Target, a YopX family protein: MREIKFRAWNSSISVLANVIEIRFNQNSILTDDSKFLWDLNKAVLEQYTGIDDRVGNAVCENDIVEIEYTAGHHEKWDMDTLARIEDYDDVDTIVRGVVHIWPSTGVIINHISSENPEQFVGDYRVPQYLHINRDCIVIGNIHENVDLLVDGTDRISPDDIGNDIHEFLHGGDK

Starting nanobody (VHH): QVQLQESGGGLVQAGGSLRLSCAASGNTNNLLWMGWYRQAPGKEREFVAAISWSGRTYYADSVKGRFTISRDNAKNTVYLQMNSLKPEDTAVYYCASLFRGYWGQGTQVTVSS

Predicted starting complex, target first:
């Protein structure tokens, strides 16, 4: 049975804390960081995905994770009867992305960037999103580790990410 | 089709240092994330440190500031430099690929008080 739990970000005090109670009738949240209630409308709730990463960290919405991604094989053919065989399998890279839970899609990452951007030119592009499972590692979150997102690019269009309502990285688009 | 071999374990006094090595052989091209885990007697195996092919590192809180993971990609070898060792660091240390399921046989580290 999947555990149902949340954390919450309070930007007024720059605190990320585990949620103990959500009081909808009072628009408030009780967390494990303090005995004071937070205003639900001023907190960012982040749900546990039900996935723990390979080092035992819970994976939540708005975490930044790294996964291994294979770009597939590379194959070239000359259509003018000149056979050139360039066939590269196992083009592996490490990609990073921001975790979301999309209602019709599942647990995904978007805002994907590769450690090897030179491998994604021409007809080869990083995906707009990828499903994830436990084969990941949490490297930070969008609140405390914004510097991890600066090394990525904004060349992944927010329009291509679909219906992600909390698009933190979208704000860097000119 | 990948073999991982740890070395460098042994007995050391508290406050001392030790350097573990993990040599990978076989088809090593897809070992992008490598790391160290440890298991003390009577305890569950726990994460110690991880390093990506590009050199990004992550550490368990209990070892942060004392241990340093590094790798030499030309030698397909991962290192764990352990400084300021404490008796609670006593464990069998395992080298592993984080996502490919390869594990070494382990090397004993014993820290005497």
């Amino acid at each position: 049975m999947r555990e149902i739990k949340f954390r919450a970000w309070n930007s007024s005090i720059s605190v990320l804390a585990n949620v103990i109670e959500i009081r909808f009738n009072q628009n408030s949240i009780l967390t494990d960081d303090s005995k004071f209630l937070w205003d639900l409308n001023k907190a960012v709730l982040e749900q546990y995905t039900g996935i723990d990463d390979r080092v035992g960290n819970a994976v939540c919405e708005n975490d930044i994770v790294e996964i291994e991604y294979t770009a597939g094989h590379h194959e070239k053919w000359d259509m003018d009867t000149l056979a050139r065989i360039e066939d590269y399998d196992d083009v592996d890279t490490i990609v990073r992305g921001v975790v979301h839970i999309w209602p019709s899609t599942g647990v995904i990452i978007n805002h994907i960037s590769s450690e090897n951007p030179e491998q994604f030119v021409g007809d080869y592009r990083v995906p707009q999103y990828l499903h994830i499972n436990r084969d990941c590692i949490v490297i930070g979150n969008i609140h405390e580790n914004v510097d991890l997102l600066v090394d990525g690019t904004d060349r992944i269009s927010p329009d291509d990410i679909g219906n992600d309502i909390h698009e933190f990285l979208h704000g860097g688009d000119k | 089709q990948v073999q991982l071999q740890e070395s460098g374990g042994g007995l050391v006094q508290a406050g001392g240092s030790l350097r573990l090595s993990c040599a990978a052989s076989g088809n090593t091209n897809n070992l992008l994330w490598m790391g160290w885990y440890r298991q003390a007697p009577g305890k569950e195996r726990e994460f110690v440190a991880a390093i990506s092919w590009s050199g990004r590192t992550y550490y368990a809180d209990s070892v942060k500031g004392r241990f340093t993971i590094s790798r030499d990609n030309a030698k397909n070898t991962v290192y764990l430099q352990m400084n300021s060792l404490k008796p609670e660091d006593t464990a069998v240390y395992y080298c592993a690929s984080l996502f490919r399921g390869y594990w070494g046989q382990g090397t004993q580290v014993t820290v005497s008080s």

The target site combines hydrophobic strand residues (I94, I137, I139) with acidic ones (E66, E68, D92), while loops supply R54, V55, E115, N116 and D135, among others. All structures and binding changes here are computed predictions, not measurements. Each round alters the parent sequence, meaning the best design so far. The starting nanobody cannot be placed on the target with confidence.

## Round 1: S54Y/R100K

S54 sits in the binder's CDR2 and R100 in CDR3, neither with reliable contacts. Given S54Y/R100K, predicted binding rises, and both are carried forward. Y54 lies against target I94 and E115 and hydrogen-bonds to N116, while K100 forms salt bridges with E68 and D92. The ring probably covers surface that serine cannot reach, though either substitution could be responsible.

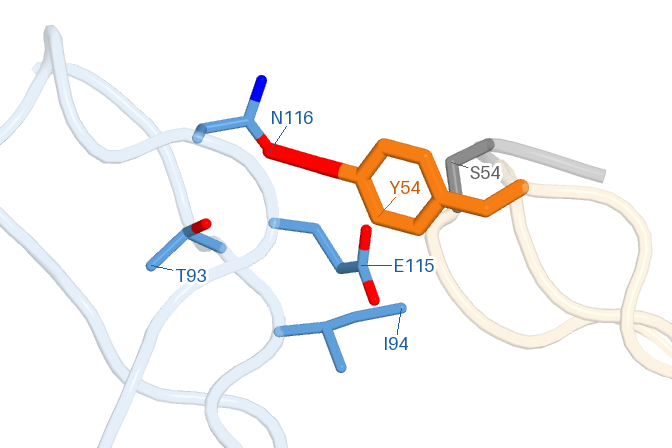
S54Y, with the old side chain gray, the new one orange, and target T93, I94, E115 and N116 blue. Each close-up shows one of several predicted models, with close polar atoms joined by dashes; the description keeps to bonds found in a majority of the models.

## Round 2: L98P/F99Y

In CDR3, L98 grazes target R54 and I137, and F99 nestles among R54, E68, D135, C136 and I137. The variant is predicted to engage far less strongly than the parent sequence. No reliable pose remains. Proline may distort the loop, or tyrosine's hydroxyl may not fit.

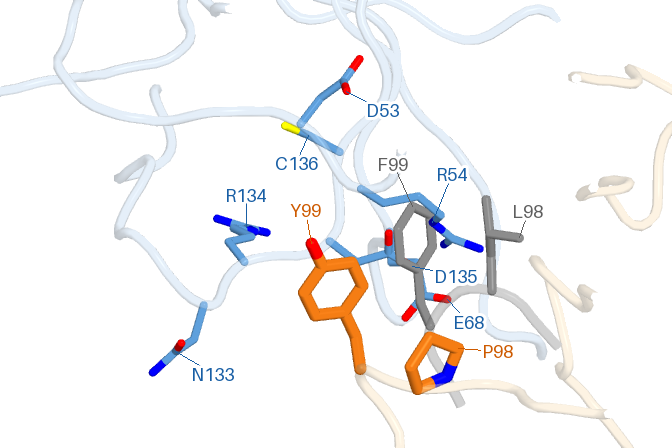
L98P/F99Y near target R54, E68, D135 and C136.

## Round 3: N29D/Y54S/F99L

N29 in CDR1 has no stable contact, Y54 meets target I94, E115 and N116, and F99 contacts the patch around C136. Taken together, these substitutions appear to strongly disfavor modelled binding. The placement becomes uncertain, plausibly because two contacting aromatic rings go at once.

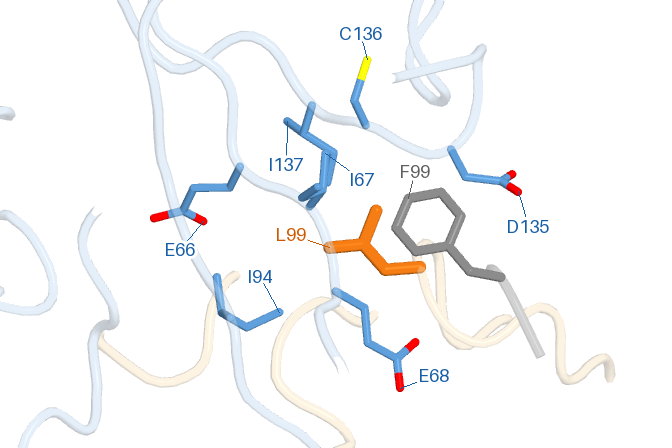
F99L near target E68, D135, C136 and I137.

## Round 4: N30Q/L98V

N30 in CDR1 rests on target D92, and L98 skims R54 and I137. N30Q/L98V leaves the predicted hold about as it was, so the parent sequence stays. Q30 only brushes E68 and D92, and V98 leans on R54. Both positions seem to tolerate conservative changes.

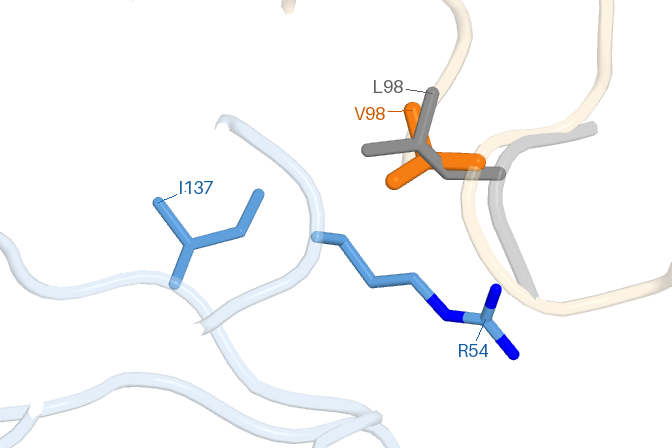
L98V beside target R54 and I137.

## Round 5: W33M/K100Y

W33 in CDR1 covers target I94 and I137 and makes a backbone hydrogen bond to E68, while K100 pairs with E68 and D92. With W33M/K100Y, computed binding drops sharply. The binder has no dependable pose. Methionine lacks tryptophan's broad face and tyrosine lacks lysine's charge, and either loss could explain this.

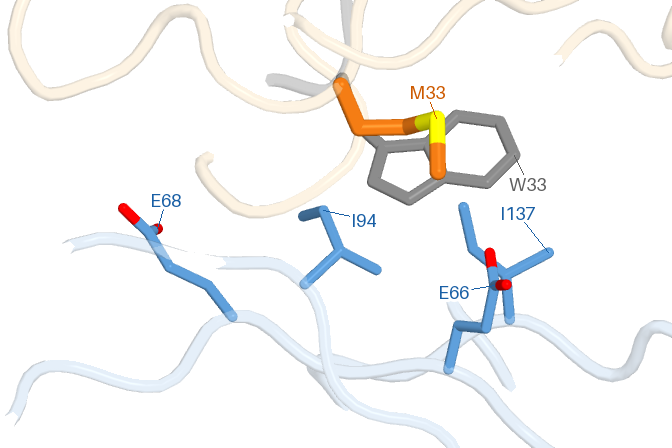
W33M near target E66, E68, I94 and I137.

## Round 6: F99N

Only F99 changes, the ring contacting target R54, E68 and D135 through I137. The F99N variant is expected to engage much less strongly than the parent sequence. It cannot be confidently placed. A small polar amide probably cannot replace the ring's extensive packing.

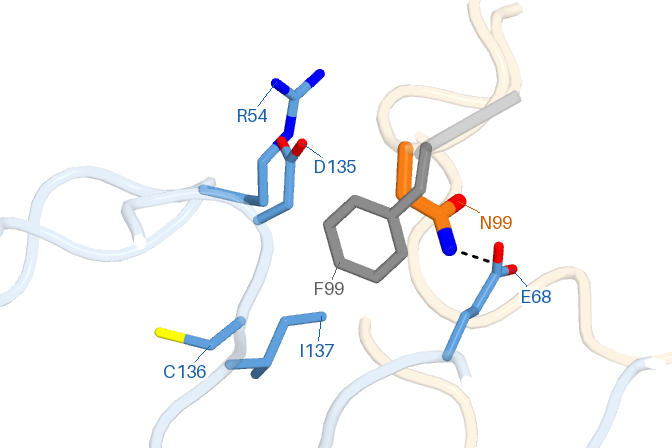
F99N among target R54, E68, D135, C136 and I137.

## Round 7: W53I

W53 in CDR2 makes no consistent target contact. Taken on its own, W53I appears to favor predicted binding, and it joins the parent sequence. I53 makes no consistent contact either, although binder L98 gains a backbone hydrogen bond to target R54. Local contacts do not explain the gain, which may be indirect.

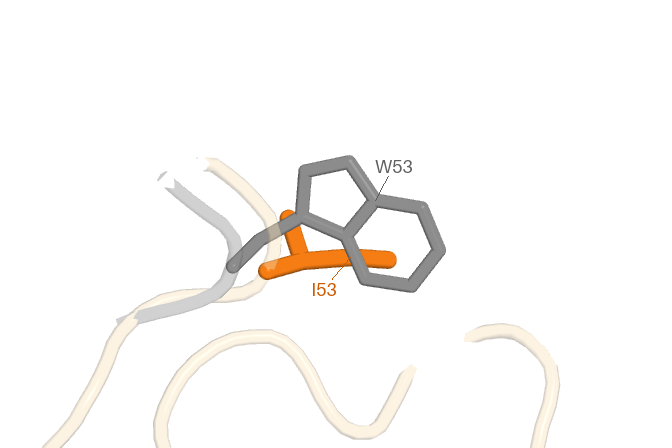
W53I, with no target residue near enough to draw.

## Round 8: W33R/K100R

W33 lies across target I94 and I137, and K100 bridges E68 and D92. W33R/K100R leaves the modelled hold far looser. No trustworthy pose emerges. Arginine at 33 would put charge against two isoleucines, a likely cost. Arginine at 100 keeps the charge, but its different shape may also matter.

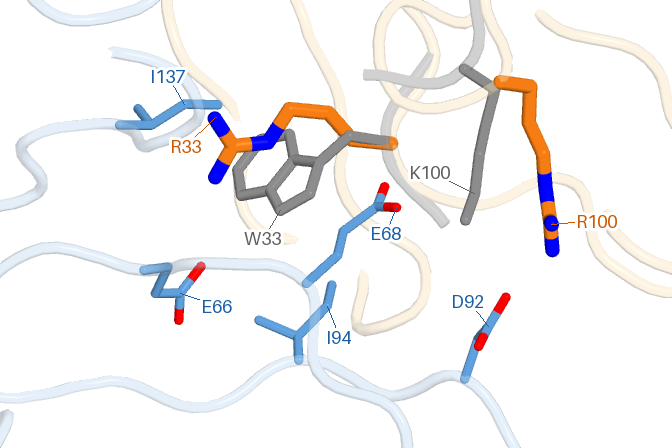
W33R/K100R overlaid on the parent pose, with target E66, E68, D92, I94 and I137.

## Round 9: L32H

L32 in CDR1 fits against target E68, D92, T93 and I94. Given L32H, predicted binding falls steeply. The pose becomes unreliable. Despite the nearby acids, this spot seems to suit leucine's nonpolar branches better than a flat, polar ring.

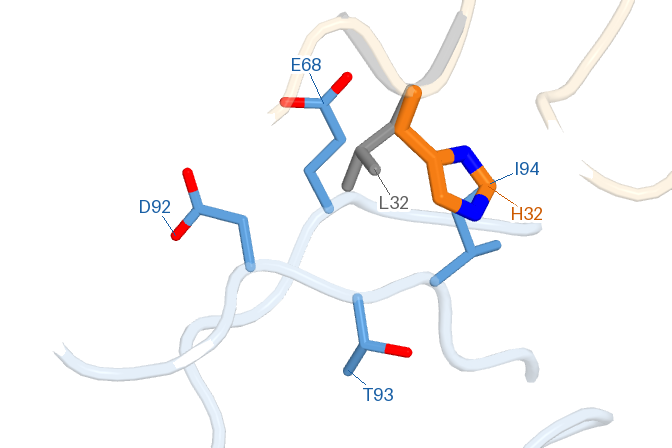
L32H overlaid on the parent pose, with target E68, D92, T93 and I94.

## Round 10: Y58D/L98H/F99N

Y58 in CDR2 touches target V55 and hydrogen-bonds to N57. L98 contacts I137 and bonds through its backbone to R54, and F99 occupies the patch around C136. This variant is computed to engage far more weakly than the parent sequence. It finds no convincing placement. F99N was very damaging alone, so we learn little about the other two substitutions.

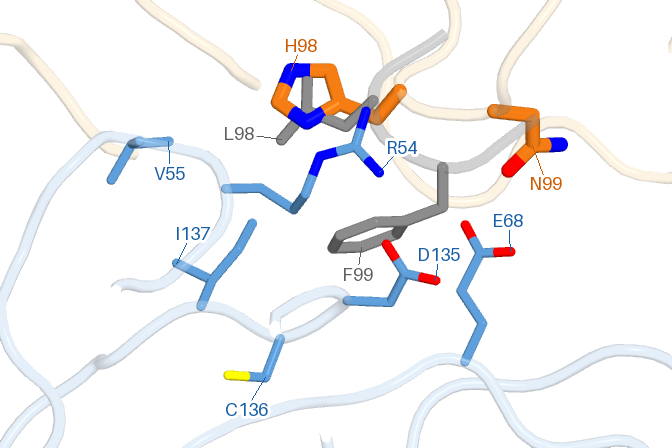
L98H/F99N overlaid on the parent pose, with target R54, V55, E68 and D135 through I137.

## Round 11: Y54D/R56L

Y54 now hydrogen-bonds to target T93 and rests against I94 and N116. R56, also in CDR2, forms salt bridges with target E66 and E115 but sits near the like charge of R96. Together, the substitutions appear to heavily disfavor predicted binding. New contacts cannot be read reliably. Removing a ring and a positive charge while adding an acid probably suits this acidic surface poorly.

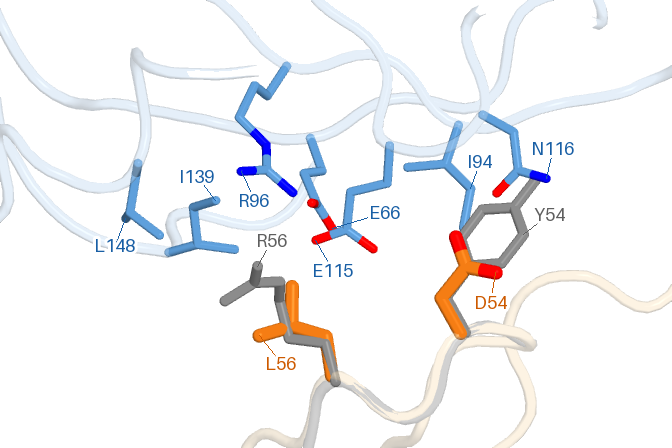
Y54D/R56L overlaid on the parent pose, with target E66, I94, R96, E115 and N116.

## Round 12: N30S/R56V/Y58V

N30 contacts target D92, R56 pairs with E66 and E115 near R96, and Y58 meets V55 and N57. N30S/R56V/Y58V leaves the predicted hold far tighter, and all three are kept.

V56 now packs against target I139, and V58 against I137 and I139, while S30 only grazes E68 and D92. Binder W33 gains contact with I139 and E66, including a hydrogen bond to E66, and binder Y37 loses its hydrogen bond to the target R54 backbone. Compact valines may let the binder settle onto the hydrophobic strand while relieving repulsion from R96, outweighing the lost polar bonds. No single substitution can take the credit.

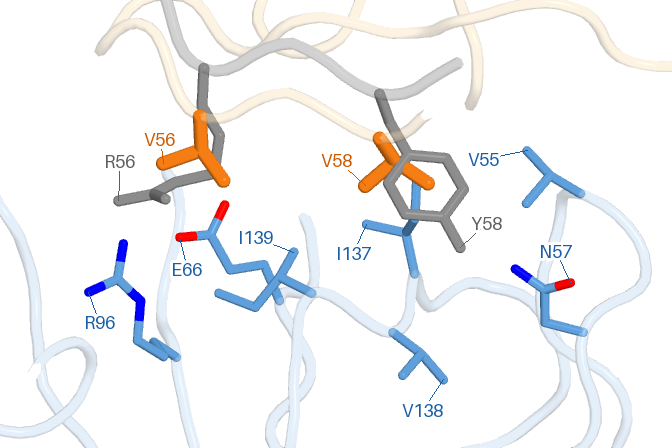
R56V/Y58V near target V55, N57, E66, R96, I137 and I139.

## Round 13: S52T

S52 in CDR2 lightly touches target E66 and I94. With S52T, modelled binding drops. T52 presses on I94, but binder W33 loses its hydrogen bonds to E66 and E68, and binder L98 loses contact with V55. The extra methyl group may nudge the interface out of alignment.

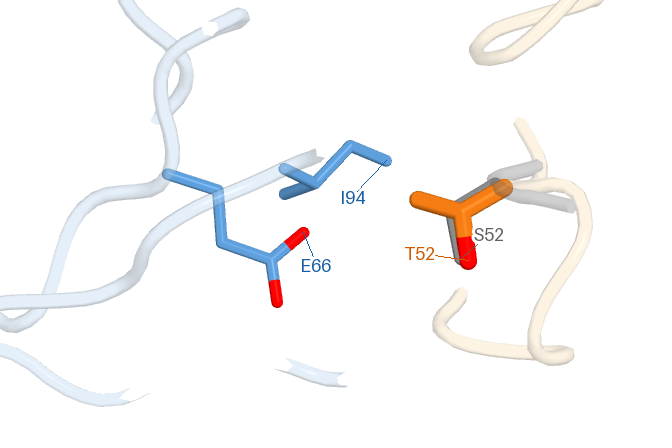
S52T beside target E66 and I94.

## Round 14: N29S/L98I

N29 has no lasting contact, while L98 touches target V55 and makes its backbone bond to R54. The variant is predicted to engage about as strongly as the parent sequence, which is retained. S29 likewise has no stable partner, and I98 keeps both interactions and adds packing against R54. A backbone bond presumably survives such similar side chains easily.

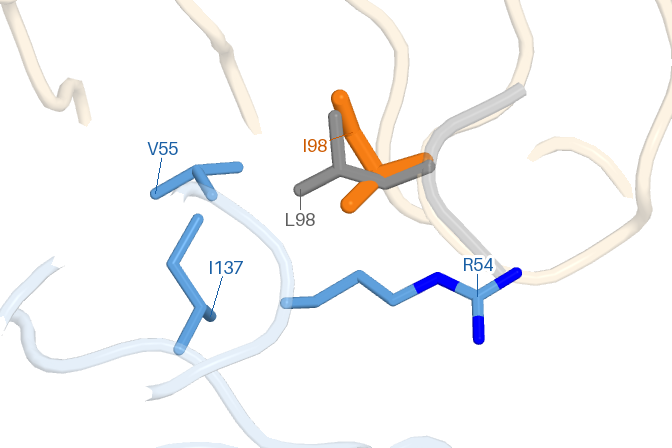
L98I near target R54, V55 and I137.

## Round 15: L32R/F99W

L32 sits against target E68 and D92 through I94, and F99 against R54, E68 and D135 through I137. As a pair, L32R/F99W appears to strongly disfavor computed binding. R32 keeps I94 and forms a salt bridge with E115 but leaves E68, D92 and T93. W99 retains the old contacts and adds I67. Binder W33 and Y54 both lose I94, and W33 loses its backbone bond to E68. One or both larger side chains probably displace their neighbours.

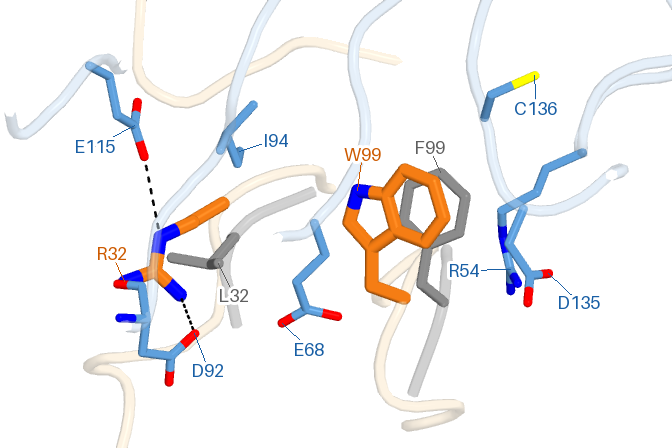
L32R/F99W near target R54, E68, D92, I94, E115, D135 and C136.

## The design and what the target wants

The best design comes from round 12, carries N30S/W53I/S54Y/R56V/Y58V/R100K, and has a confidently modelled interface. It is predicted to bind far better than the start.

Final sequence: QVQLQESGGGLVQAGGSLRLSCAASGNTNSLLWMGWYRQAPGKEREFVAAISIYGVTVYADSVKGRFTISRDNAKNTVYLQMNSLKPEDTAVYYCASLFKGYWGQGTQVTVSS

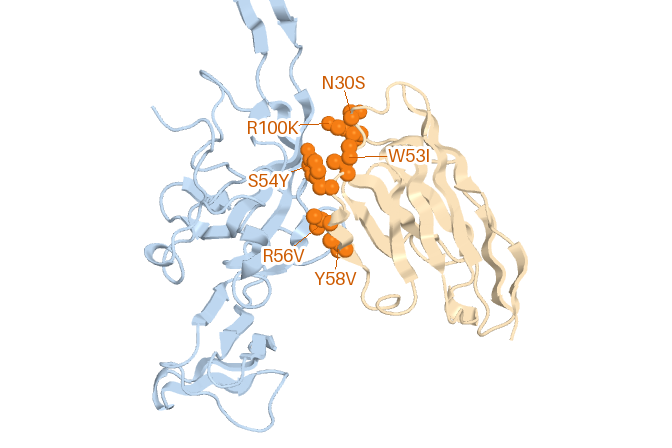
The final complex, with the target pale blue, the binder pale orange, and side chains that differ from the start as orange spheres.

The predictions favor hydrophobic coverage of target I94, I137 and I139: leucine at binder position 32, tryptophan at 33, tyrosine at 54 and compact valines at 56 and 58. They also favor phenylalanine at 99 against the patch around C136, and lysine at 100 facing E68 and D92. Framework F47 and CDR3 L98 cover target V55, and position 98 tolerates valine or isoleucine. The evidence is cleanest for L32 and F99, since the other substituted positions in this set change only in combinations.

The predictions argue against polar replacements at 32 and 99 and extra bulk at 52. More tentatively, they argue against proline at 98 and losing the rings at 33 and 54. An added contact or salt bridge does not seem worth disturbing the packing and hydrogen bonds around binder W33.